The target is the biotin--[acetyl-CoA-carboxylase] ligase of an unclassified Candidatus Pelagibacter, an enzyme that attaches biotin to a partner protein; the chain used here may be only one domain of it.

Target sequence: MDTLNINYDKINSTNLEAKNILLAHNVKKAVVTAEEQTSGKGRYGNKWISKKGNLYMSLVFQVKSYYHVKLLQFKILKLLKSVISNLLSEKTQIKVKYPNDILIQNRKVSGILVESINCYSKLYAIVGIGININNSPNTSKWKTIHLNKLLKIKVEPKEIEKKIRNKIKI

The binder is a 72-residue minibinder, and this is the design everything starts from.

Starting binder sequence: DDVEELIEEEVSKEEFIEIKDELSKSEDSLPDDDGDDEAFVGKLTEEDGYDILEFFIKEDGKIYHFKVRVKD

Co-folded model of the target and the binder:
């Protein structure tokens, strides 16, 4: 199964670029990453401040229905919690805040933005993932945290990307 | 495999409003989560290593209510 994999140094948003790629190539699966986003997005038009040093990744899946988009959303949230939890000590509080967020000690470490699009009589899910690794800008609504603030052995965004892609098999 | 469907039912607009209202009382983080036609209301229960989630899907002018159990 071939996955289209594209990395950018700087892009508007990985979700928007993933949509553009899907429209141009009609792929079954794609992964779009960026070192920095200039127009990173959260739910309801909220901004995701996307400085270098974090993971910004969008995944494209063909899905059967809107029900399966929701199941994919929940599956990816649980997978993200698992990947992050395995890096933390067992005493560190981590939880999923449905429908979109992972919290460590009640601070947002990761968020997802799931979008869907009909293209060529097929339904696709575009799952945008942001993980705070080296920095965590606060917003007016959320207190944040980043992984390398908590870890004795620092991790790189590429390491986390690999762990996620391996578990999803994309 | 990782998801067990507990409820799948078509609901009226009035039932949707009532169920969404009740779920939002148990979820402090949902005052602004209805920004579009695809409503989602999450309810988290951490019993026996499972999450119980409820959501709605609007399709073809109908509203469907789902309740699922998701493995950790």
């Amino acid at each position: 199964m071939d996955t289209l994999n594209i990395n950018y140094d700087k892009i508007n948003s990985t979700n928007l670029e993933a949509k553009n790629i899907l429209l141009a190539h009609n792929v079954k699966k794609a992964v779009v990453t960026a070192e920095e986003q200039t127009s990173g997005k959260g739910r309801y038009g909220n901004k995701w401040i996307s400085k270098k040093g974090n993971l910004y990744m969008s995944l494209v899946f063909q899905v059967k229905s809107y029900y399966h988009v929701k199941l994919l959303q929940f599956k990816i949230l649980k997978l993200l919690k698992s990947v992050i939890s395995n890096l933390l000590s067992e005493k560190t509080q981590i939880k999923v805040k449905y429908p979109n967020d992972i919290l460590i000690q009640n601070r947002k470490v990761s968020g997802i933005l799931v979008e869907s699009i009909n293209c060529y009589s097929k339904l696709y899910a575009i799952v945008g993932i942001g993980i705070n690794i080296n920095n965590s800008p606060n917003t007016s609504k959320w207190k944040t945290i980043h992984l390398n603030k908590l870890l004795k052995i620092k991790v790189e965004p590429k390491e986390i990307e690999k762990k996620i892609r391996n578990k999803i098999k994309i | 495999d990782d998801v067990e469907e507990l409820i799948e039912e078509e609901v009226s607009k009035e039932e949707f409003i009532e169920i969404k209202d009740e779920l939002s009382k148990s979820e402090d983080s949902l005052p602004d989560d209805d920004g579009d036609d695809e409503a989602f209301v999450g309810k988290l229960t951490e019993e026996d290593g499972y999450d119980i989630l409820e959501f709605f899907i609007k399709e073809d002018g109908k509203i469907y209510h789902f309740k699922v159990r998701v493995k950790d």

Every structure here is a computed model, and whether a change helps or hurts binding is likewise a computer prediction that no experiment has checked.

The target offers a greasy, aromatic surface studded with positive charge. Tyr66, Tyr67, Lys70, Leu71, Phe74 and Lys78 lie in helices, while Tyr98 and Pro99 sit in a nearby loop. In the starting model, the binder covers this surface largely with strand 3. Its Phe55 rests against target Tyr67, Lys70 and Phe74, its Ile57 against Tyr66 and Tyr67, and its Leu53 against Phe74 and Tyr98. Binder Asp51 forms a salt bridge with target Lys78. This design is the first baseline, and each variant below is compared with the baseline of its moment.

The first variant is E27L/D51E/F55W. Glu27, in a binder loop, has no lasting contact with the target. Asp51 pairs with target Lys78 and also hydrogen-bonds to Tyr98, while Phe55 sits against Tyr67, Lys70 and Phe74. Binding of this binder to the target, given E27L/D51E/F55W, is predicted to drop sharply. The model no longer settles on a trustworthy arrangement, so there are no new contacts to read. The larger tryptophan may crowd a site that suits phenylalanine, but three substitutions came together and none can be singled out. The baseline stays as it was.

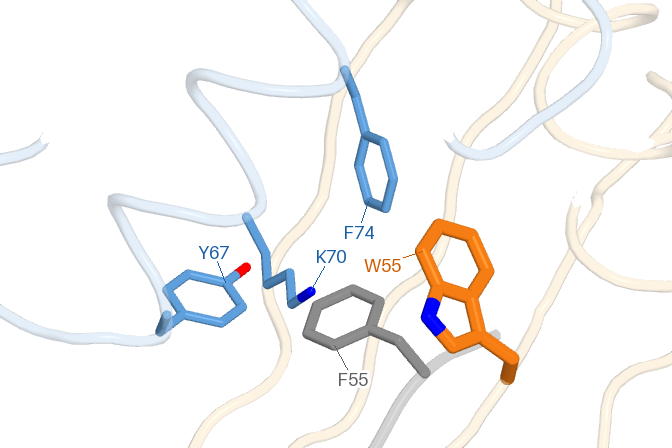
F55W in close-up, with the old side chain in gray, the new one in orange and target residues Tyr67, Lys70 and Phe74 in blue, laid onto the earlier pose. The close-ups each come from a single predicted structure, whose polar contacts are dashed; a bond that most other predictions lack is treated as absent in the text.

Next comes D51Y alone, which replaces the strand 3 aspartate that touches target Lys78 and Tyr98. Swapped into the baseline, the D51Y change is predicted to impair binding to the target. Again the modelled complex is too uncertain to interpret. One plausible cost, on this background, is the loss of the negative charge facing Lys78. The starting design remains the baseline.

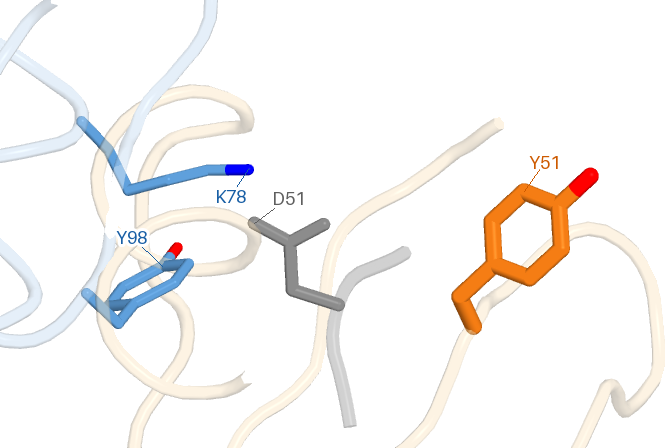
D51Y beside target residues Lys78 and Tyr98, laid onto the earlier pose.

The variant I57D/F66N changes two neighboring strands. Ile57 lies against target Tyr66 and Tyr67, and Phe66, in strand 4, also covers Tyr67. Predicted affinity of the binder for the target following I57D/F66N, with the baseline as reference, decreases by a large margin. No dependable pose emerges. Both substitutions trade a greasy side chain for a polar one against tyrosine rings, which probably weakens the packing, though their shares can't be separated. The baseline is unchanged.

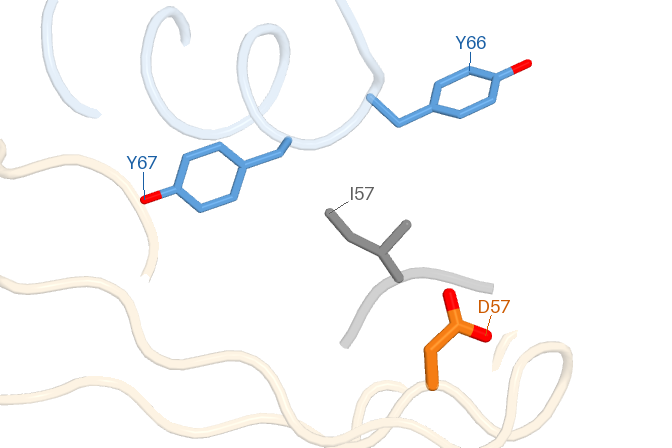
I57D next to target residues Tyr66 and Tyr67, laid onto the earlier pose.

D51Y returns in D51Y/I57V, now paired with a trim of Ile57 to the slightly smaller valine. The old residues are the same Asp51, at Lys78 and Tyr98, and Ile57, at Tyr66 and Tyr67. Binding of the target by this binder after D51Y/I57V is predicted to deteriorate badly. The model gives no reliable contacts. Since D51Y alone is predicted to be harmful by a smaller margin, valine at 57 appears to offer no rescue here. The pair is not carried forward.

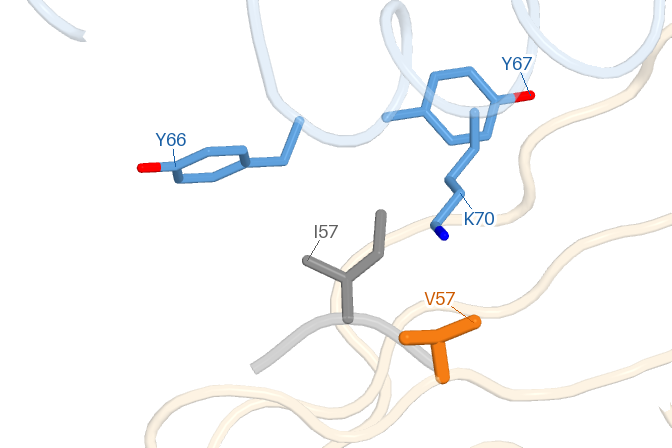
I57V beside target residues Tyr66, Tyr67 and Lys70, laid onto the earlier pose.

F40Q moves to a binder loop, where Phe40 nestles against target Phe74 and Pro99. Relative to the baseline, F40Q is predicted to make the interaction with the target weaker. The placement of the complex becomes uncertain. Glutamine is polar and has no aromatic ring, so it is likely a poorer partner for this greasy pair. Phe40 stays.

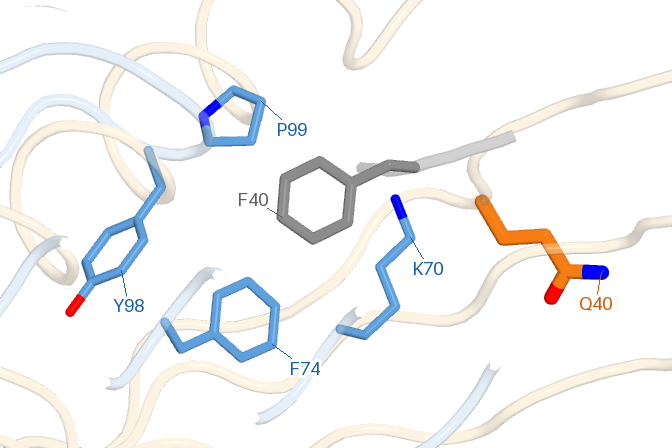
F40Q near target residues Lys70, Phe74, Tyr98 and Pro99, laid onto the earlier pose.

E38K/F55V combines a loop residue with a central one. Glu38 only grazes target Tyr66, whereas Phe55 covers Tyr67, Lys70 and Phe74. Predicted binding of this binder to the target, given E38K/F55V, drops. No firm pose is available. Valine is smaller than phenylalanine and lacks its ring, so it probably fills the space among these residues less well, but E38K may contribute too. The baseline holds.

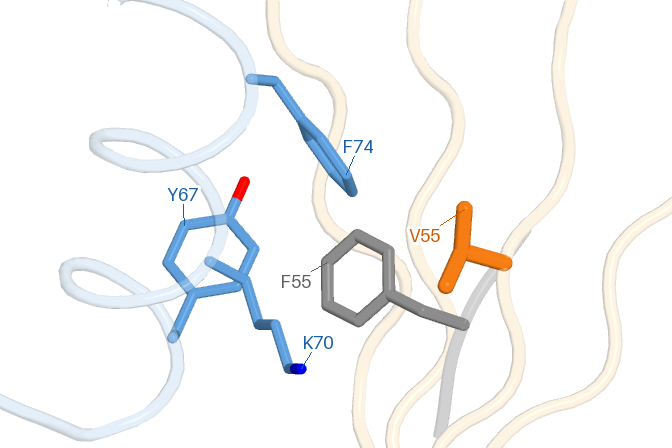
F55V facing target residues Tyr67, Lys70 and Phe74, laid onto the earlier pose.

F55P tests the same strand 3 position by itself, removing the phenylalanine that meets Tyr67, Lys70 and Phe74. Swapped into the baseline, the F55P change is predicted to impair binding to the target severely. The modelled interface can't be trusted in detail. Proline takes away the aromatic ring and is also a poor fit for a strand, so either effect could be at work. Phe55 is kept.

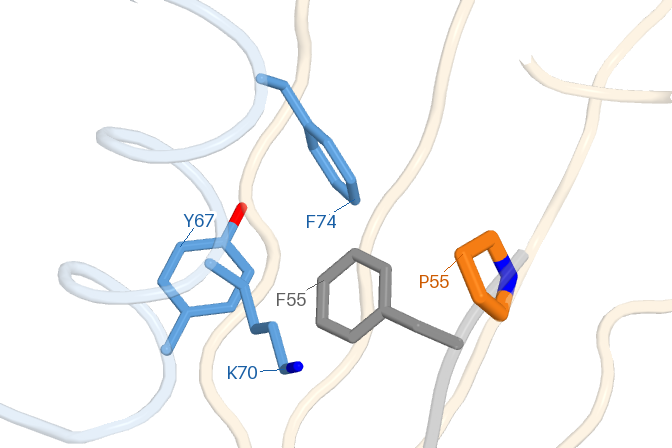
F55P at target residues Tyr67, Lys70 and Phe74, laid onto the earlier pose.

D2A/S29N alters two loop residues, Asp2 and Ser29, neither of which has a lasting contact with the target. Predicted affinity of the binder for the target following D2A/S29N, with the baseline as reference, decreases. The pose is once more unclear, and the earlier contacts don't explain the loss. The starting design is still the baseline.

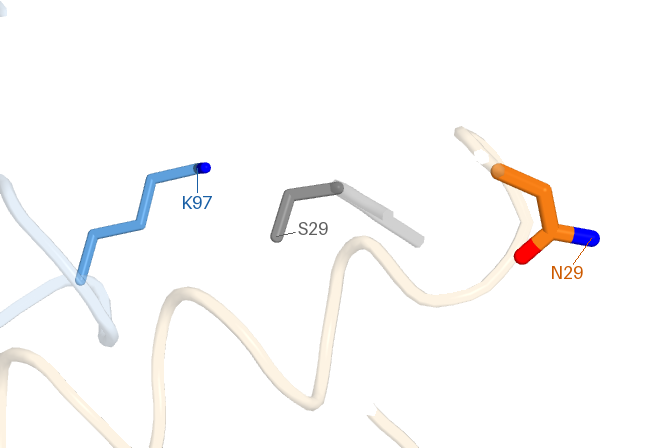
S29N with target residue Lys97, laid onto the earlier pose.

G35F/L44M/I57V makes three changes. Gly35, in a loop, just brushes target Tyr44. Leu44, in strand 2, rests against Tyr98, and Ile57 against Tyr66 and Tyr67. Binding of the target by this binder after G35F/L44M/I57V is predicted to improve. The binder shifts in the model: Met44 now reaches both Phe74 and Tyr98, Val57 keeps Tyr66 only, and Phe55 gains Leu71. Asp51 loses its contacts with Tyr98, and Val70 lets go of Lys78. Methionine's long, flexible side chain may help bridge the two aromatics, but the credit belongs to the trio. This variant becomes the baseline.

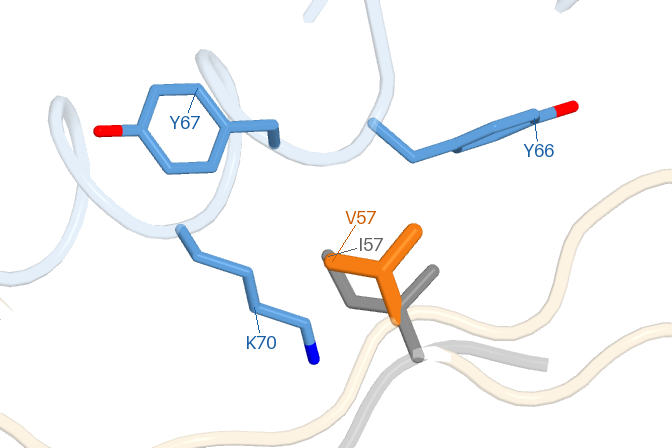
I57V beside target residues Tyr66, Tyr67 and Lys70.

E8A/F66Y builds on it. Glu8, in strand 1, has no lasting contact with the target, and Phe66 lies against Tyr67. Relative to the baseline, E8A/F66Y is predicted to make the interaction with the target stronger. Ala8 still touches nothing steadily, Tyr66 of the binder keeps its place against target Tyr67, and Asp51 now also lies along Lys78. Tyrosine retains the aromatic ring while adding a hydroxyl, which may suit this partly polar surface; E8A's share is unknown. Both substitutions are carried forward.

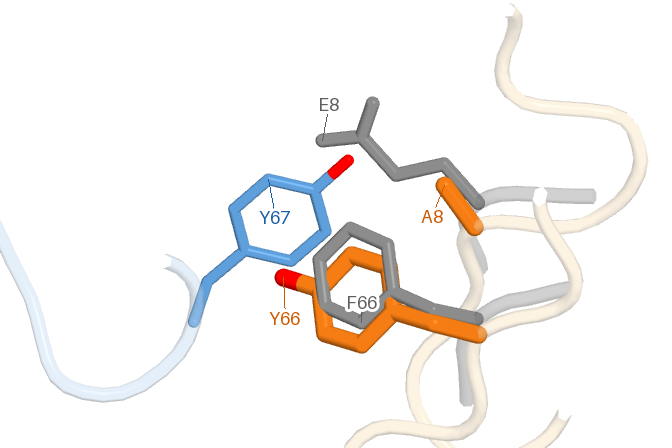
F66Y and E8A, with target residue Tyr67.

L30V/D51Y brings back a familiar substitution on a changed background. Leu30, in a loop, leans on target Lys97, and Asp51 contacts Lys78 through packing and a salt bridge. Binding of this binder to the target, given L30V/D51Y, is predicted to rise. The pose shifts again. Val30 meets Tyr98 and Pro99, while Tyr51 rests against Phe74 and Lys78 and hydrogen-bonds to Lys81. Glu5 gains Tyr67, and the backbone of binder Lys71 bonds to Lys78, but Asp34 loses a backbone hydrogen bond to Tyr44. Tyrosine's ring and hydroxyl may together make up for the lost charge in this new setting. The pair joins the baseline.

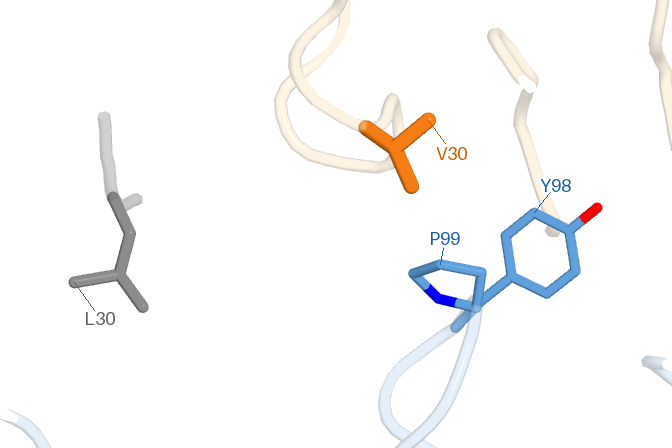
L30V near target residues Tyr98 and Pro99, with the old binder laid onto the new pose.

G42S changes one loop glycine that hardly reaches target Tyr98. Swapped into the baseline, the G42S change is predicted to boost binding to the target. Ser42 now hydrogen-bonds to Tyr98 and rests against it. Elsewhere, Asp32 and Asp33 form salt bridges with target Arg43 and Phe35 gains Tyr66, while Val57 loses Tyr67. The small hydroxyl side chain probably supplies a polar contact that glycine can't. G42S is kept.

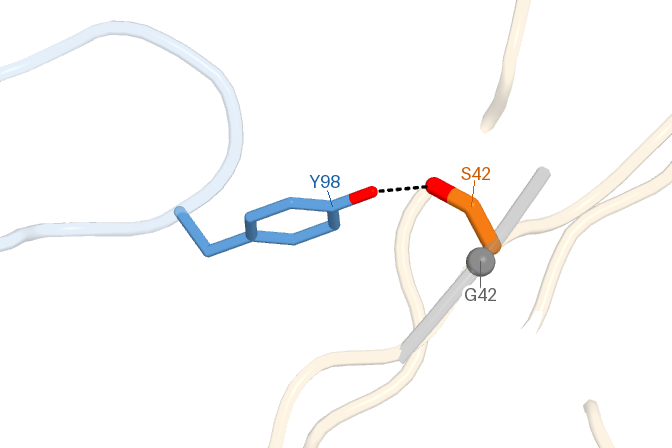
G42S at target residue Tyr98.

S42I revisits that position, replacing the serine that bonds to Tyr98. Predicted affinity of the binder for the target following S42I, with the baseline as reference, decreases greatly. Ile42 holds no lasting contact. Glu38 gains Tyr66 and Ala39 gains Lys70, but Glu5 loses Tyr67, Pro31 its backbone hydrogen bond to Tyr44, and Asp32 its salt bridge with Lys70. Isoleucine's side chain can't hydrogen-bond, which likely accounts for part of the loss. Ser42 remains.

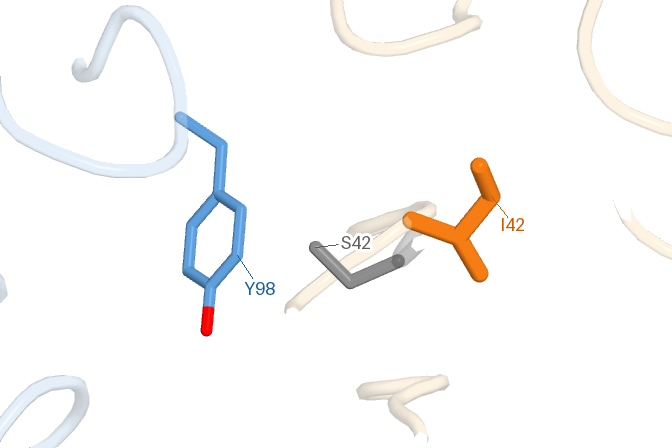
S42I at target residue Tyr98.

K43S concerns the next residue, a strand 2 lysine that makes only a glancing contact with Tyr98. Binding of the target by this binder after K43S is predicted to deteriorate markedly. Ser43 touches Tyr98 just as lightly. Ala39 and Val41 gain Lys70, and Val41 also gains Tyr98, yet Val30 loses Tyr98 and Pro99, and Asp33 loses its salt bridge with Arg43. The effect seems indirect, and the contacts don't show how it arises. Lys43 stays.

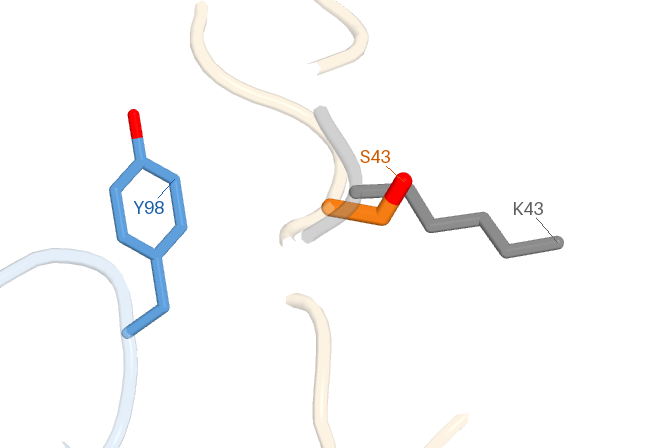
K43S near target residue Tyr98.

F35R/Y51F/V68P alters three contact residues: Phe35 at target Tyr66, Tyr51 at Phe74 and Lys78, and Val68, in strand 4, at Tyr67. Relative to the baseline, F35R/Y51F/V68P is predicted to make the interaction with the target weaker. Arg35 finds no stable partner, Phe51 keeps both of its contacts, and Pro68 moves to Leu71. Asp33 and Asp34 lose their salt bridges with Arg43. Placing a positive arginine near the target's own Arg43 may be unfavorable, but the three effects can't be untangled. The baseline is retained.

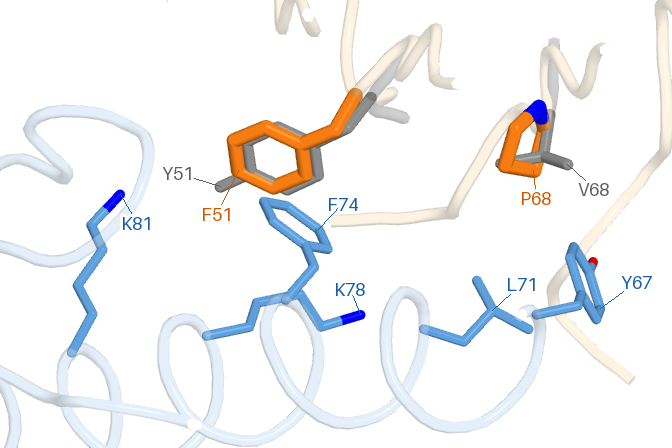
Y51F and V68P, with target residues Tyr67, Leu71, Phe74, Lys78 and Lys81.

The best design overall is therefore the one reached with G42S, which also carries G35F, L44M, I57V, E8A, F66Y, L30V and D51Y. It is predicted to bind far more strongly than the starting design, with a confidently modelled interface.

Best binder sequence: DDVEELIAEEVSKEEFIEIKDELSKSEDSVPDDDFDDEAFVSKMTEEDGYYILEFFVKEDGKIYHYKVRVKD

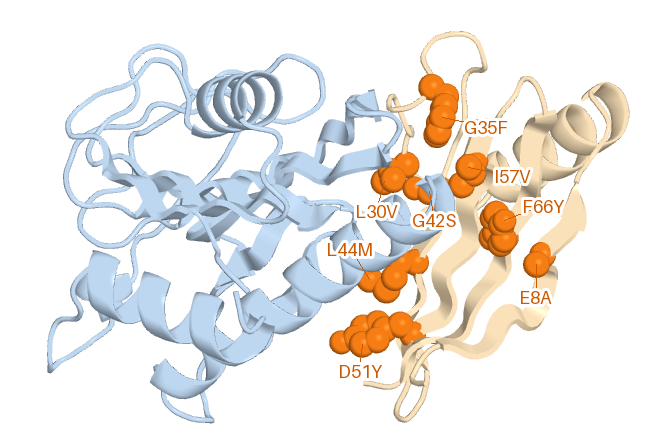
The whole complex, with the target in pale blue, the binder in pale orange and the side chains that differ from the start shown as orange spheres.

What the predictions favor is a binder that matches the target's aromatic patches with greasy or aromatic side chains and meets its positive charges with acids. Position 55 carries the center: phenylalanine is favored, proline alone is strongly disfavored, and tryptophan and valine appear only in losing combinations. Position 66 seems to want an aromatic ring facing target Tyr67, and position 57 a greasy side chain at Tyr66, with valine's value depending on its companions. Methionine at 44 and valine at 30 cover the area around Tyr98 in the best design, though neither was tested alone. Position 42 favors a small polar serine over glycine, and bulky isoleucine is best avoided. In the loop, Asp32, Asp33 and Asp34 answer Arg43, with Asp32 and Asp34 also reaching Lys70, so adding positive charge beside them looks risky. Position 51 teaches caution: tyrosine is predicted to hurt in the starting design, yet belongs to a winning pair once the pose has changed. Lys43, and perhaps Asp2 or Ser29, suggest that residues with little or no contact can still matter.